The site on bacterial ferrous iron transport protein A poses a problem of mixed chemistry. Small hydrophobic residues and glycines lie among arginines and an exposed histidine, so an antibody has to cover nonpolar surface while accommodating charged and hydrogen-bonding groups close by. Nothing here was measured at the bench: the structures and the effects of the edits all come from a model that predicts structure.

The target sequence is: MLRPLSDLKSGERGIVRELQGGRRLAARLAGLGLTPGALVGVVHNYGRGPLTVAVLHTRVALGLGQAARVLVETTEAER

The starting antibody Fv is: VH: QVQLVQSGAEVKKPGSSVKVSCKASGDTIRRLVFSWVRQAPGQGLEWMGGIIPLFDVANYAPKFQDTVTITADKSTNTVYMEMRSLRSEDTAVYYCASYDWERFESSGFDPWGQGTLVTVSS VL: QSALTQPASVSGSPGQSITISCTGTSSNIGGGNSVSWYQQHPGKAPKLMIFDVSKRPSGVSNRFSGSKSGNTASLTISGLQVEDEADYYCSSGDVAQNAYVFGGGTKLTVL

Numbering runs sequentially along each chain, not by an antibody scheme. Binder residues carry VH or VL, and the rest belong to the target. At the outset, CDR-H2 lies over Ile15, Gly37 and the stretch from Glu73 to Thr75. CDR-H3 reaches from Arg13 across the neighbouring strands to His57, and the light chain gathers around Leu56, His57, Thr58 and Arg59. Each step is compared with the parent sequence, meaning the best design up to that point.

The first step is VL Gly32 to Thr, and the modelled interaction gets weaker. The glycine, in CDR-L1, only grazes Thr58 and Arg59, and with threonine there the model cannot place the antibody reliably. A branched side chain may crowd this close approach, or the loop may need a backbone shape that glycine adopts more easily.

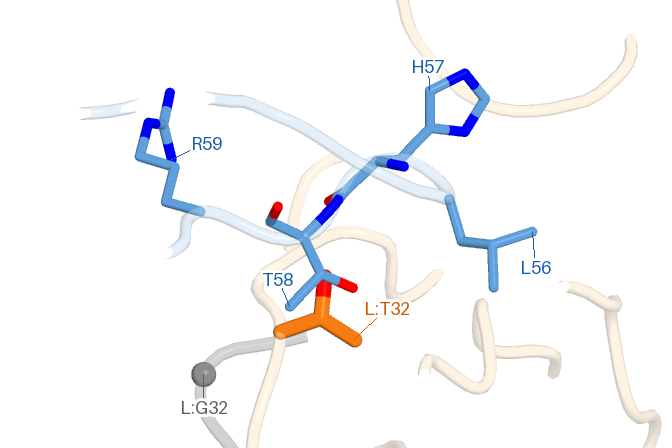
VL Gly32 to Thr, laid onto the parent's pose near Thr58 and Arg59, with the old side chain gray, the new one orange and target residues blue. Only one of the repeated predictions is pictured each time, with dashes for its possible hydrogen bonds; the text counts only contacts that most of the models share.

VH Phe104 to Leu together with VH Ser106 to Leu is inferior by the score. The phenylalanine spreads over Gly11, Arg13, Gly41, Val42 and Ala54, while the serine makes a backbone hydrogen bond to His57. The variant has no dependable binding mode. Leucine plausibly covers a glycine-rich surface less well than a flat ring does, but either edit could be responsible.

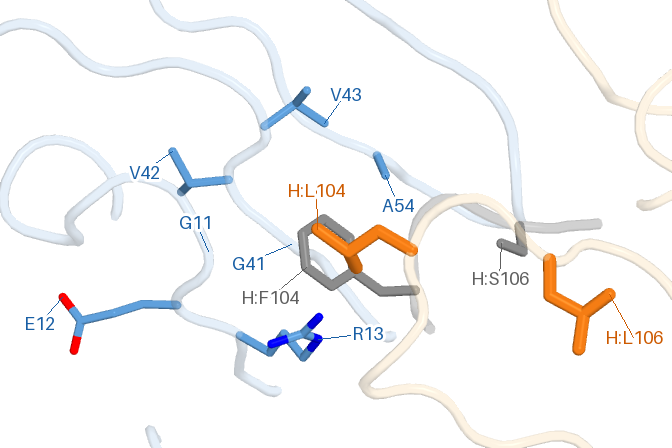
VH Phe104 to Leu and VH Ser106 to Leu, with target residues including Gly11, Arg13, Gly41, Val42 and Ala54.

With VL Tyr100 to Ser, the modelled interaction becomes much weaker. This CDR-L3 tyrosine rests against Leu56 and His57, and without it the docking is uncertain. Serine keeps a hydroxyl but has neither the reach nor the ring, so the aromatic surface is probably what this target loop needs.

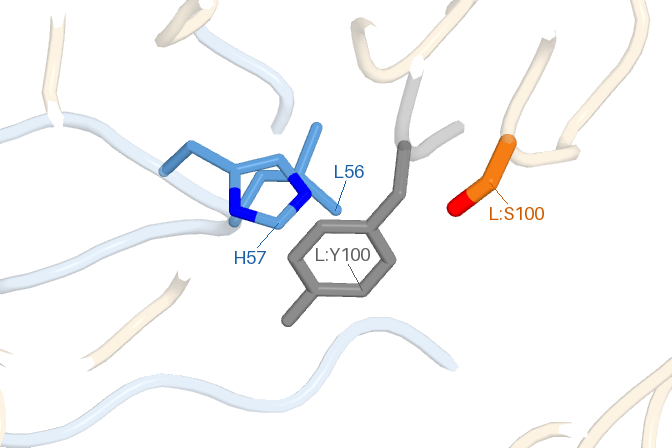
VL Tyr100 to Ser beside Leu56 and His57.

Pairing VH Phe55 to Glu with VH Ser106 to Asp gives a design far inferior by the score. The phenylalanine normally covers Ile15 and the run of Glu73, Thr74 and Thr75; no trustworthy contacts emerge for the variant. A carboxylate would sit poorly between an isoleucine and another glutamate, although the aspartate, at a position that bonds to His57, may share the blame.

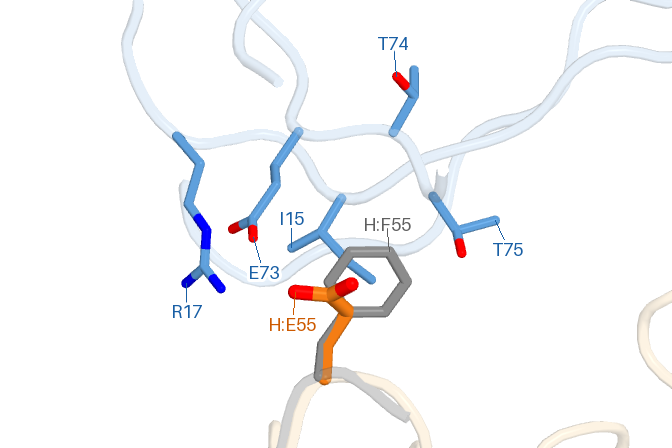
VH Phe55 to Glu, laid onto the parent's pose near Ile15, Arg17, Glu73, Thr74 and Thr75.

Next come VH Ser106 to Arg and VL Gly32 to Phe, which make the modelled interaction much weaker. Both put large side chains where small residues approach the segment from His57 to Arg59, and the model no longer settles on an arrangement. Crowding would fit the earlier threonine at VL position 32, and the arginine also brings positive charge toward a basic part of the target.

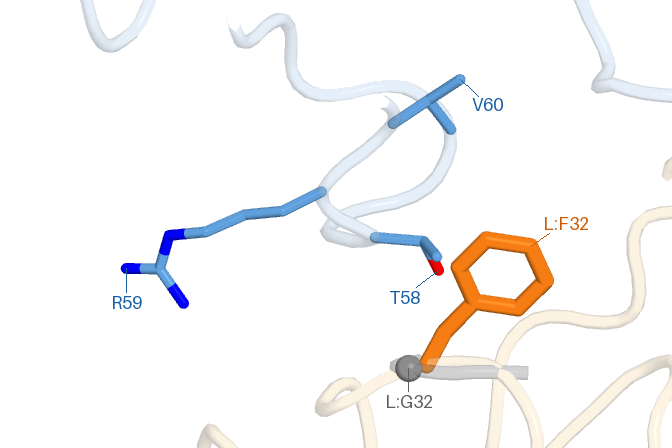
VL Gly32 to Phe, laid onto the parent's pose near Thr58, Arg59 and Val60.

The combination of VH Phe55 to Leu, VH Arg103 to Tyr and VL Val95 to Ile is far inferior by the score. In the parent sequence, the phenylalanine covers the Ile15 patch, the arginine just brushes His57, and the valine fits against Leu32 and Thr58. The variant's placement is unreliable. Two of these edits look conservative, yet they change shape at established contacts, and the loss cannot be assigned among the three.

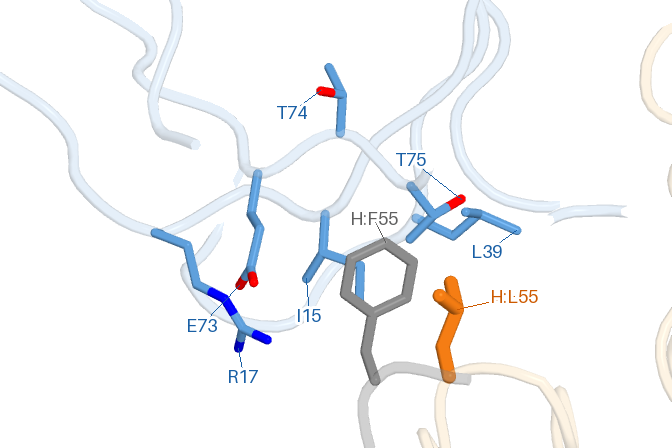
VH Phe55 to Leu, with Ile15, Leu39, Glu73, Thr74 and Thr75 among the target residues drawn.

VL Ala99 to Thr leaves the modelled interaction essentially unchanged. Both residues make only glancing contact with Leu56, which suggests a position at the rim with room for a little extra bulk and nothing to gain from it. The alanine stays.

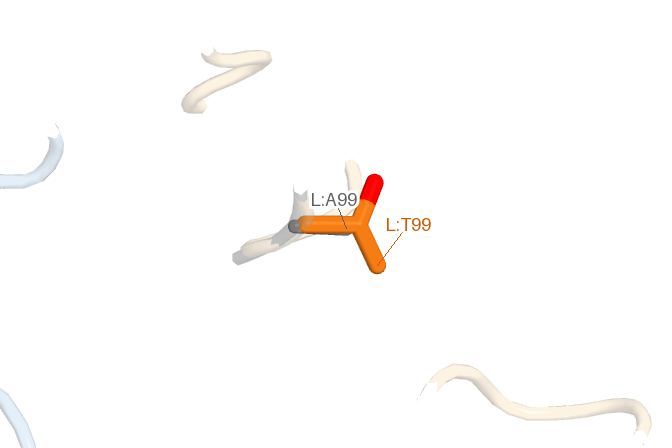
VL Ala99 to Thr, with no target residue near enough to be drawn.

Changing VL Asp52 to Glu weakens the modelled interaction. The aspartate, in CDR-L2, forms a salt bridge with Arg59, whereas the glutamate variant cannot be docked with confidence. Since the charge is the same, the likely issue is geometry: an extra methylene moves the carboxylate and adds flexibility.

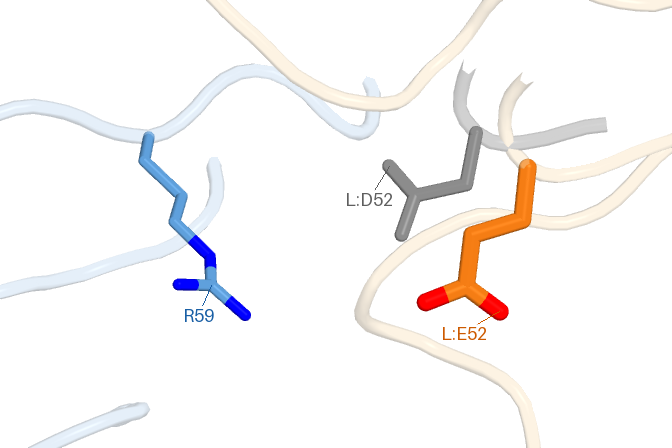
VL Asp52 to Glu beside Arg59.

VH Phe55 to Ser, VH Gly108 to Met and VL Tyr100 to Arg together are inferior by the score. They remove the rings that lie on Ile15 and on Leu56 and His57, and enlarge a glycine at the fringe of His57. The resulting complex is poorly defined. Lost aromatic contact is a reasonable guess, but the contacts do not explain why this costs less than serine alone at VL position 100.

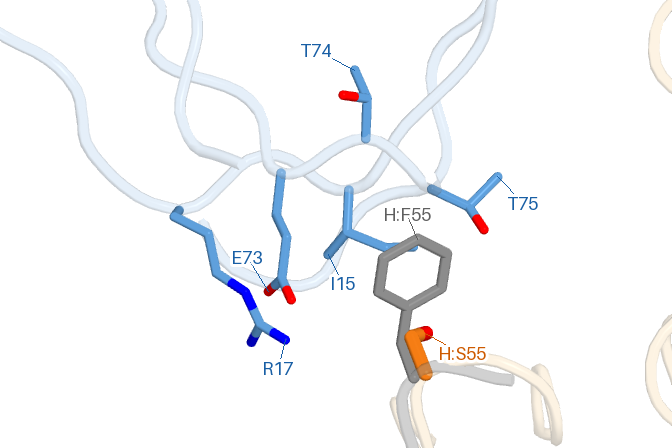
VH Phe55 to Ser, laid onto the parent's pose near Ile15, Arg17, Glu73, Thr74 and Thr75.

With VH Ser107 to Gly, the modelled interaction gets stronger. The serine leans against His57, while the glycine makes a backbone hydrogen bond to it. Elsewhere in CDR-H3, VH Trp101 gains a backbone hydrogen bond to Arg13, and VH Glu102 loses its contact with that residue. Removing the side chain seems to let the loop resettle with its backbone better presented. This design becomes the parent sequence.

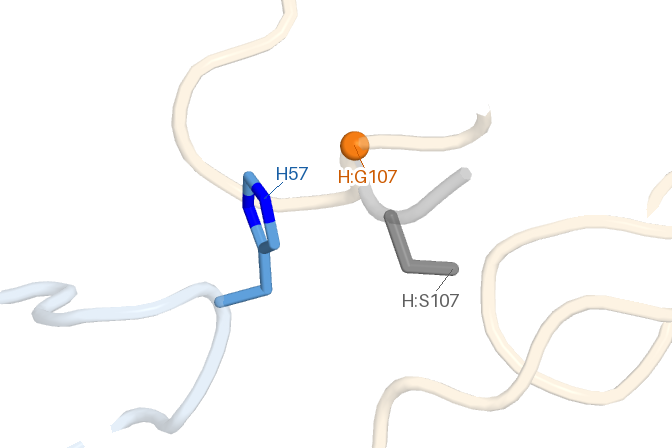
VH Ser107 to Gly beside His57.

On that background, VH Glu105 to Ser with VL Val95 to Ile makes the modelled interaction much weaker. In the current parent, the glutamate touches Val43 and forms a salt bridge with Arg59, and the valine sits against Thr58. The variant yields no credible docking. A lost charge pair and added bulk are both candidate causes, and this step cannot separate them.

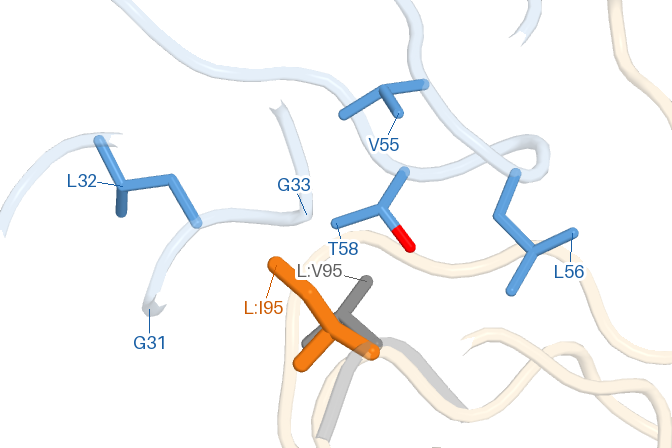
VL Val95 to Ile, laid onto the parent's pose near Leu32, Gly33, Leu56 and Thr58.

VH Trp101 to Ile, VH Arg103 to His and VH Glu105 to Ser, made together, are far inferior by the score. The tryptophan had been lying against Arg13 and Leu39, the arginine skimming His57, and the glutamate pairing with Arg59. With so much of CDR-H3 altered, the model is unsure where the antibody sits, and no single cause can be read off.

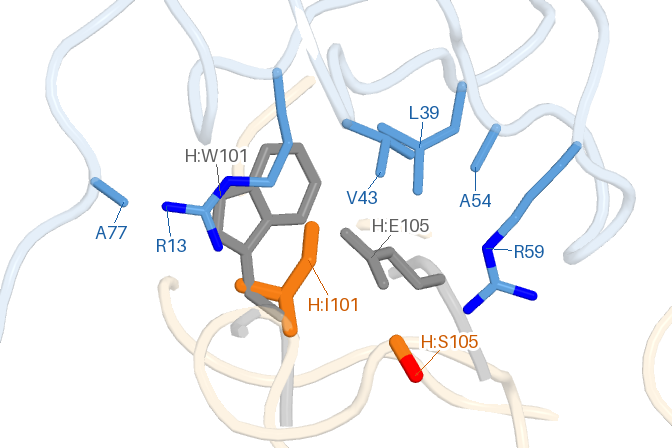
VH Trp101 to Ile and VH Glu105 to Ser, laid onto the parent's pose near Arg13, Leu39, Val43 and Arg59.

The next step takes VH Trp101 to Ile and VH Glu105 to Ser, and the modelled interaction becomes much stronger. Isoleucine keeps the contacts with Arg13 and Leu39, though the backbone hydrogen bond goes. Serine gives up Val43 and the salt bridge but makes a backbone hydrogen bond to Arg59. Meanwhile VH Phe55 extends onto Gly14, and VL Gly32 bonds with Arg59, main chain to main chain. The smaller side chains may let both chains seat more closely; the credit belongs to the pair, and both are carried forward.

This design differs from the preceding variant only in keeping VH Arg103, so histidine there accounts for the gap. The arginine's faint contact with His57 does not explain such an effect, and a role in shaping the loop is only a possibility.

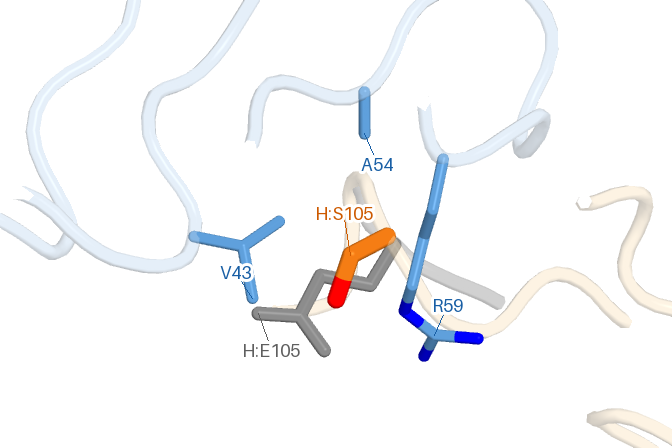
VH Glu105 to Ser beside Val43, Ala54 and Arg59.

VL Val95 to Ile, alone on the new parent sequence, is far inferior by the score. The valine now nestles against Leu32, Gly33 and Thr58, and one extra carbon is enough to leave the docking unresolved. I infer a snug fit with no spare room, which may also have hurt the earlier combinations containing this edit.

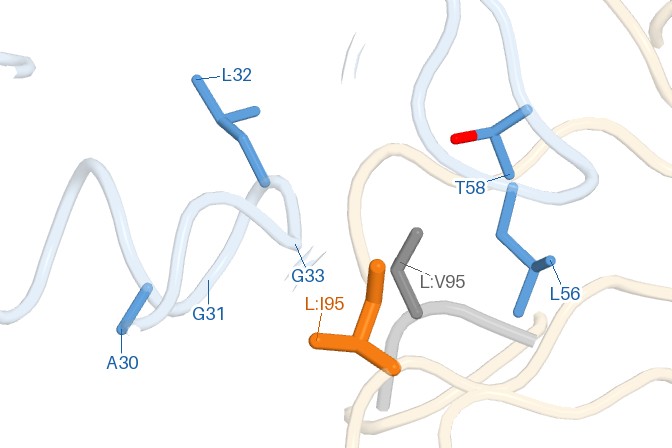
VL Val95 to Ile, with Gly31, Leu32, Gly33 and Thr58 among the surrounding target residues.

A much weaker modelled interaction follows from VH Phe104 to Gln. The ring still covers the patch formed by Gly11, Arg13, Gly41, Val42 and Ala54, and in this parent the residue also makes a backbone hydrogen bond to His57. Glutamine gives no convincing complex. Glycines leave the target's main chain exposed, and a broad, flat ring probably suits that surface better than a flexible amide, consistent with the earlier leucine variant.

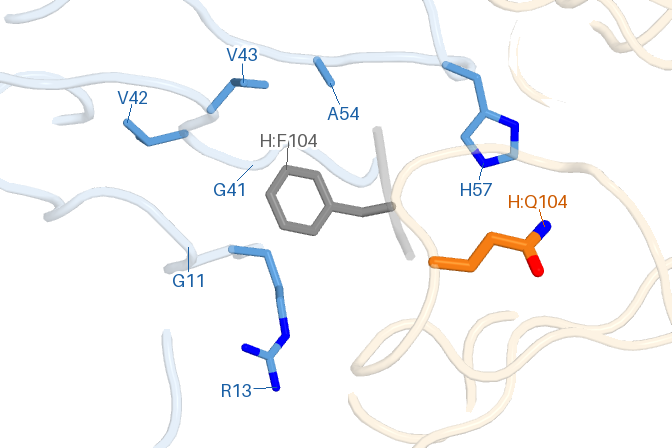
VH Phe104 to Gln, laid onto the parent's pose near Gly11, Arg13, Gly41, Val42, Ala54 and His57.

Combining VH Arg103 to His with VL Val95 to Ile again leaves the design far inferior by the score. The arginine's light touch on His57 and the valine's fit at Leu32, Gly33 and Thr58 give way to an uncertain placement. Each edit has already proved costly in a direct comparison, and nothing suggests that one offsets the other.

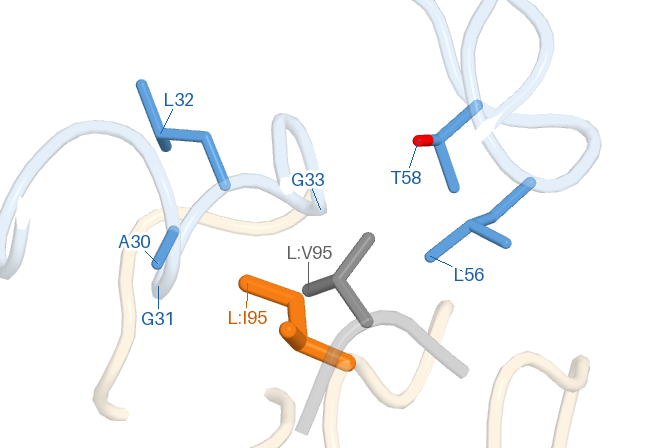
VL Val95 to Ile, shown with Leu32, Gly33, Leu56 and Thr58.

With VH Leu54 to Ile, VH Asp100 to Pro and VL Asn33 to Ala, the modelled interaction gets stronger. Isoleucine makes firm contact with Thr75, which leucine hardly reached. Neither aspartate nor proline holds a lasting contact with the target, so any benefit there would be indirect, perhaps a stiffer CDR-H3. Alanine stays against Thr58 but loses the asparagine's hydrogen bond, and the backbone bonds from VH Phe104 to His57 and VH Ser105 to Arg59 also disappear. Better fit may outweigh these losses, though no edit is isolated. All three are kept.

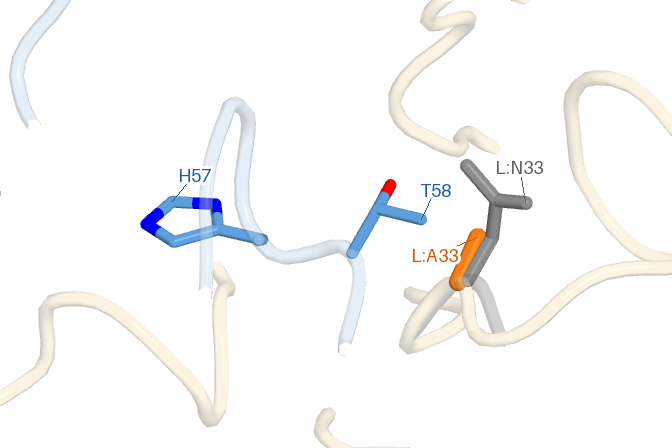
VL Asn33 to Ala beside His57 and Thr58.

That design is the best of the run, far superior by the score to the start, and its interface is predicted with confidence. It carries VH Ile54, Pro100, Ile101, Ser105 and Gly107, along with VL Ala33.

Its sequence is: VH: QVQLVQSGAEVKKPGSSVKVSCKASGDTIRRLVFSWVRQAPGQGLEWMGGIIPIFDVANYAPKFQDTVTITADKSTNTVYMEMRSLRSEDTAVYYCASYPIERFSSGGFDPWGQGTLVTVSS VL: QSALTQPASVSGSPGQSITISCTGTSSNIGGGASVSWYQQHPGKAPKLMIFDVSKRPSGVSNRFSGSKSGNTASLTISGLQVEDEADYYCSSGDVAQNAYVFGGGTKLTVL

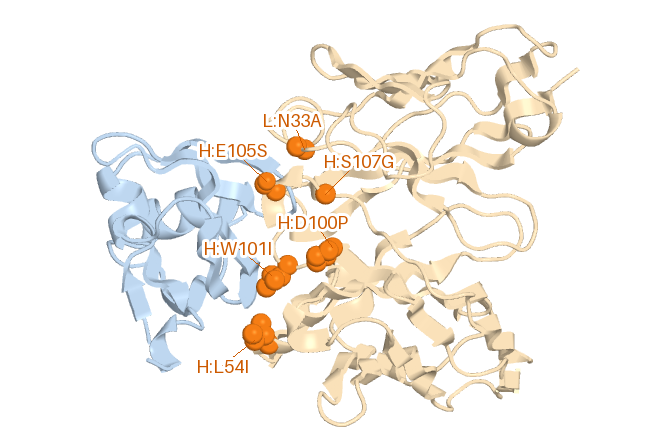
The whole final complex, with the target pale blue, the binder pale orange and side chains that differ from the start as orange spheres.

For this target, the predictions favor aromatic rings in three places: VH Phe104 on the glycine-rich patch beside Arg13, VL Tyr100 against Leu56 and His57, and VH Phe55 over Ile15 and Glu73 to Thr75, though the last was only ever changed alongside other residues. Compact aliphatic side chains fill in around them, with VH Ile54 at Thr75, VH Ile101 at Arg13 and Leu39, and VL Val95 at Leu32, Gly33 and Thr58.

The polar contacts centre on His57 and Arg59. VH Tyr99, VL Tyr100 and VL Ser34 hydrogen-bond to the histidine, while the arginine is held by VL Gly32, VL Ser34 and the short carboxylate of VL Asp52. Farther along, VH Asn59 bonds to the backbone of Gly37. The predictions also favor small residues near the His57 loop, particularly glycine at VL position 32 and VH position 107. They argue against removing the rings, enlarging VL Gly32 or VL Val95, lengthening VL Asp52, or putting histidine in place of VH Arg103.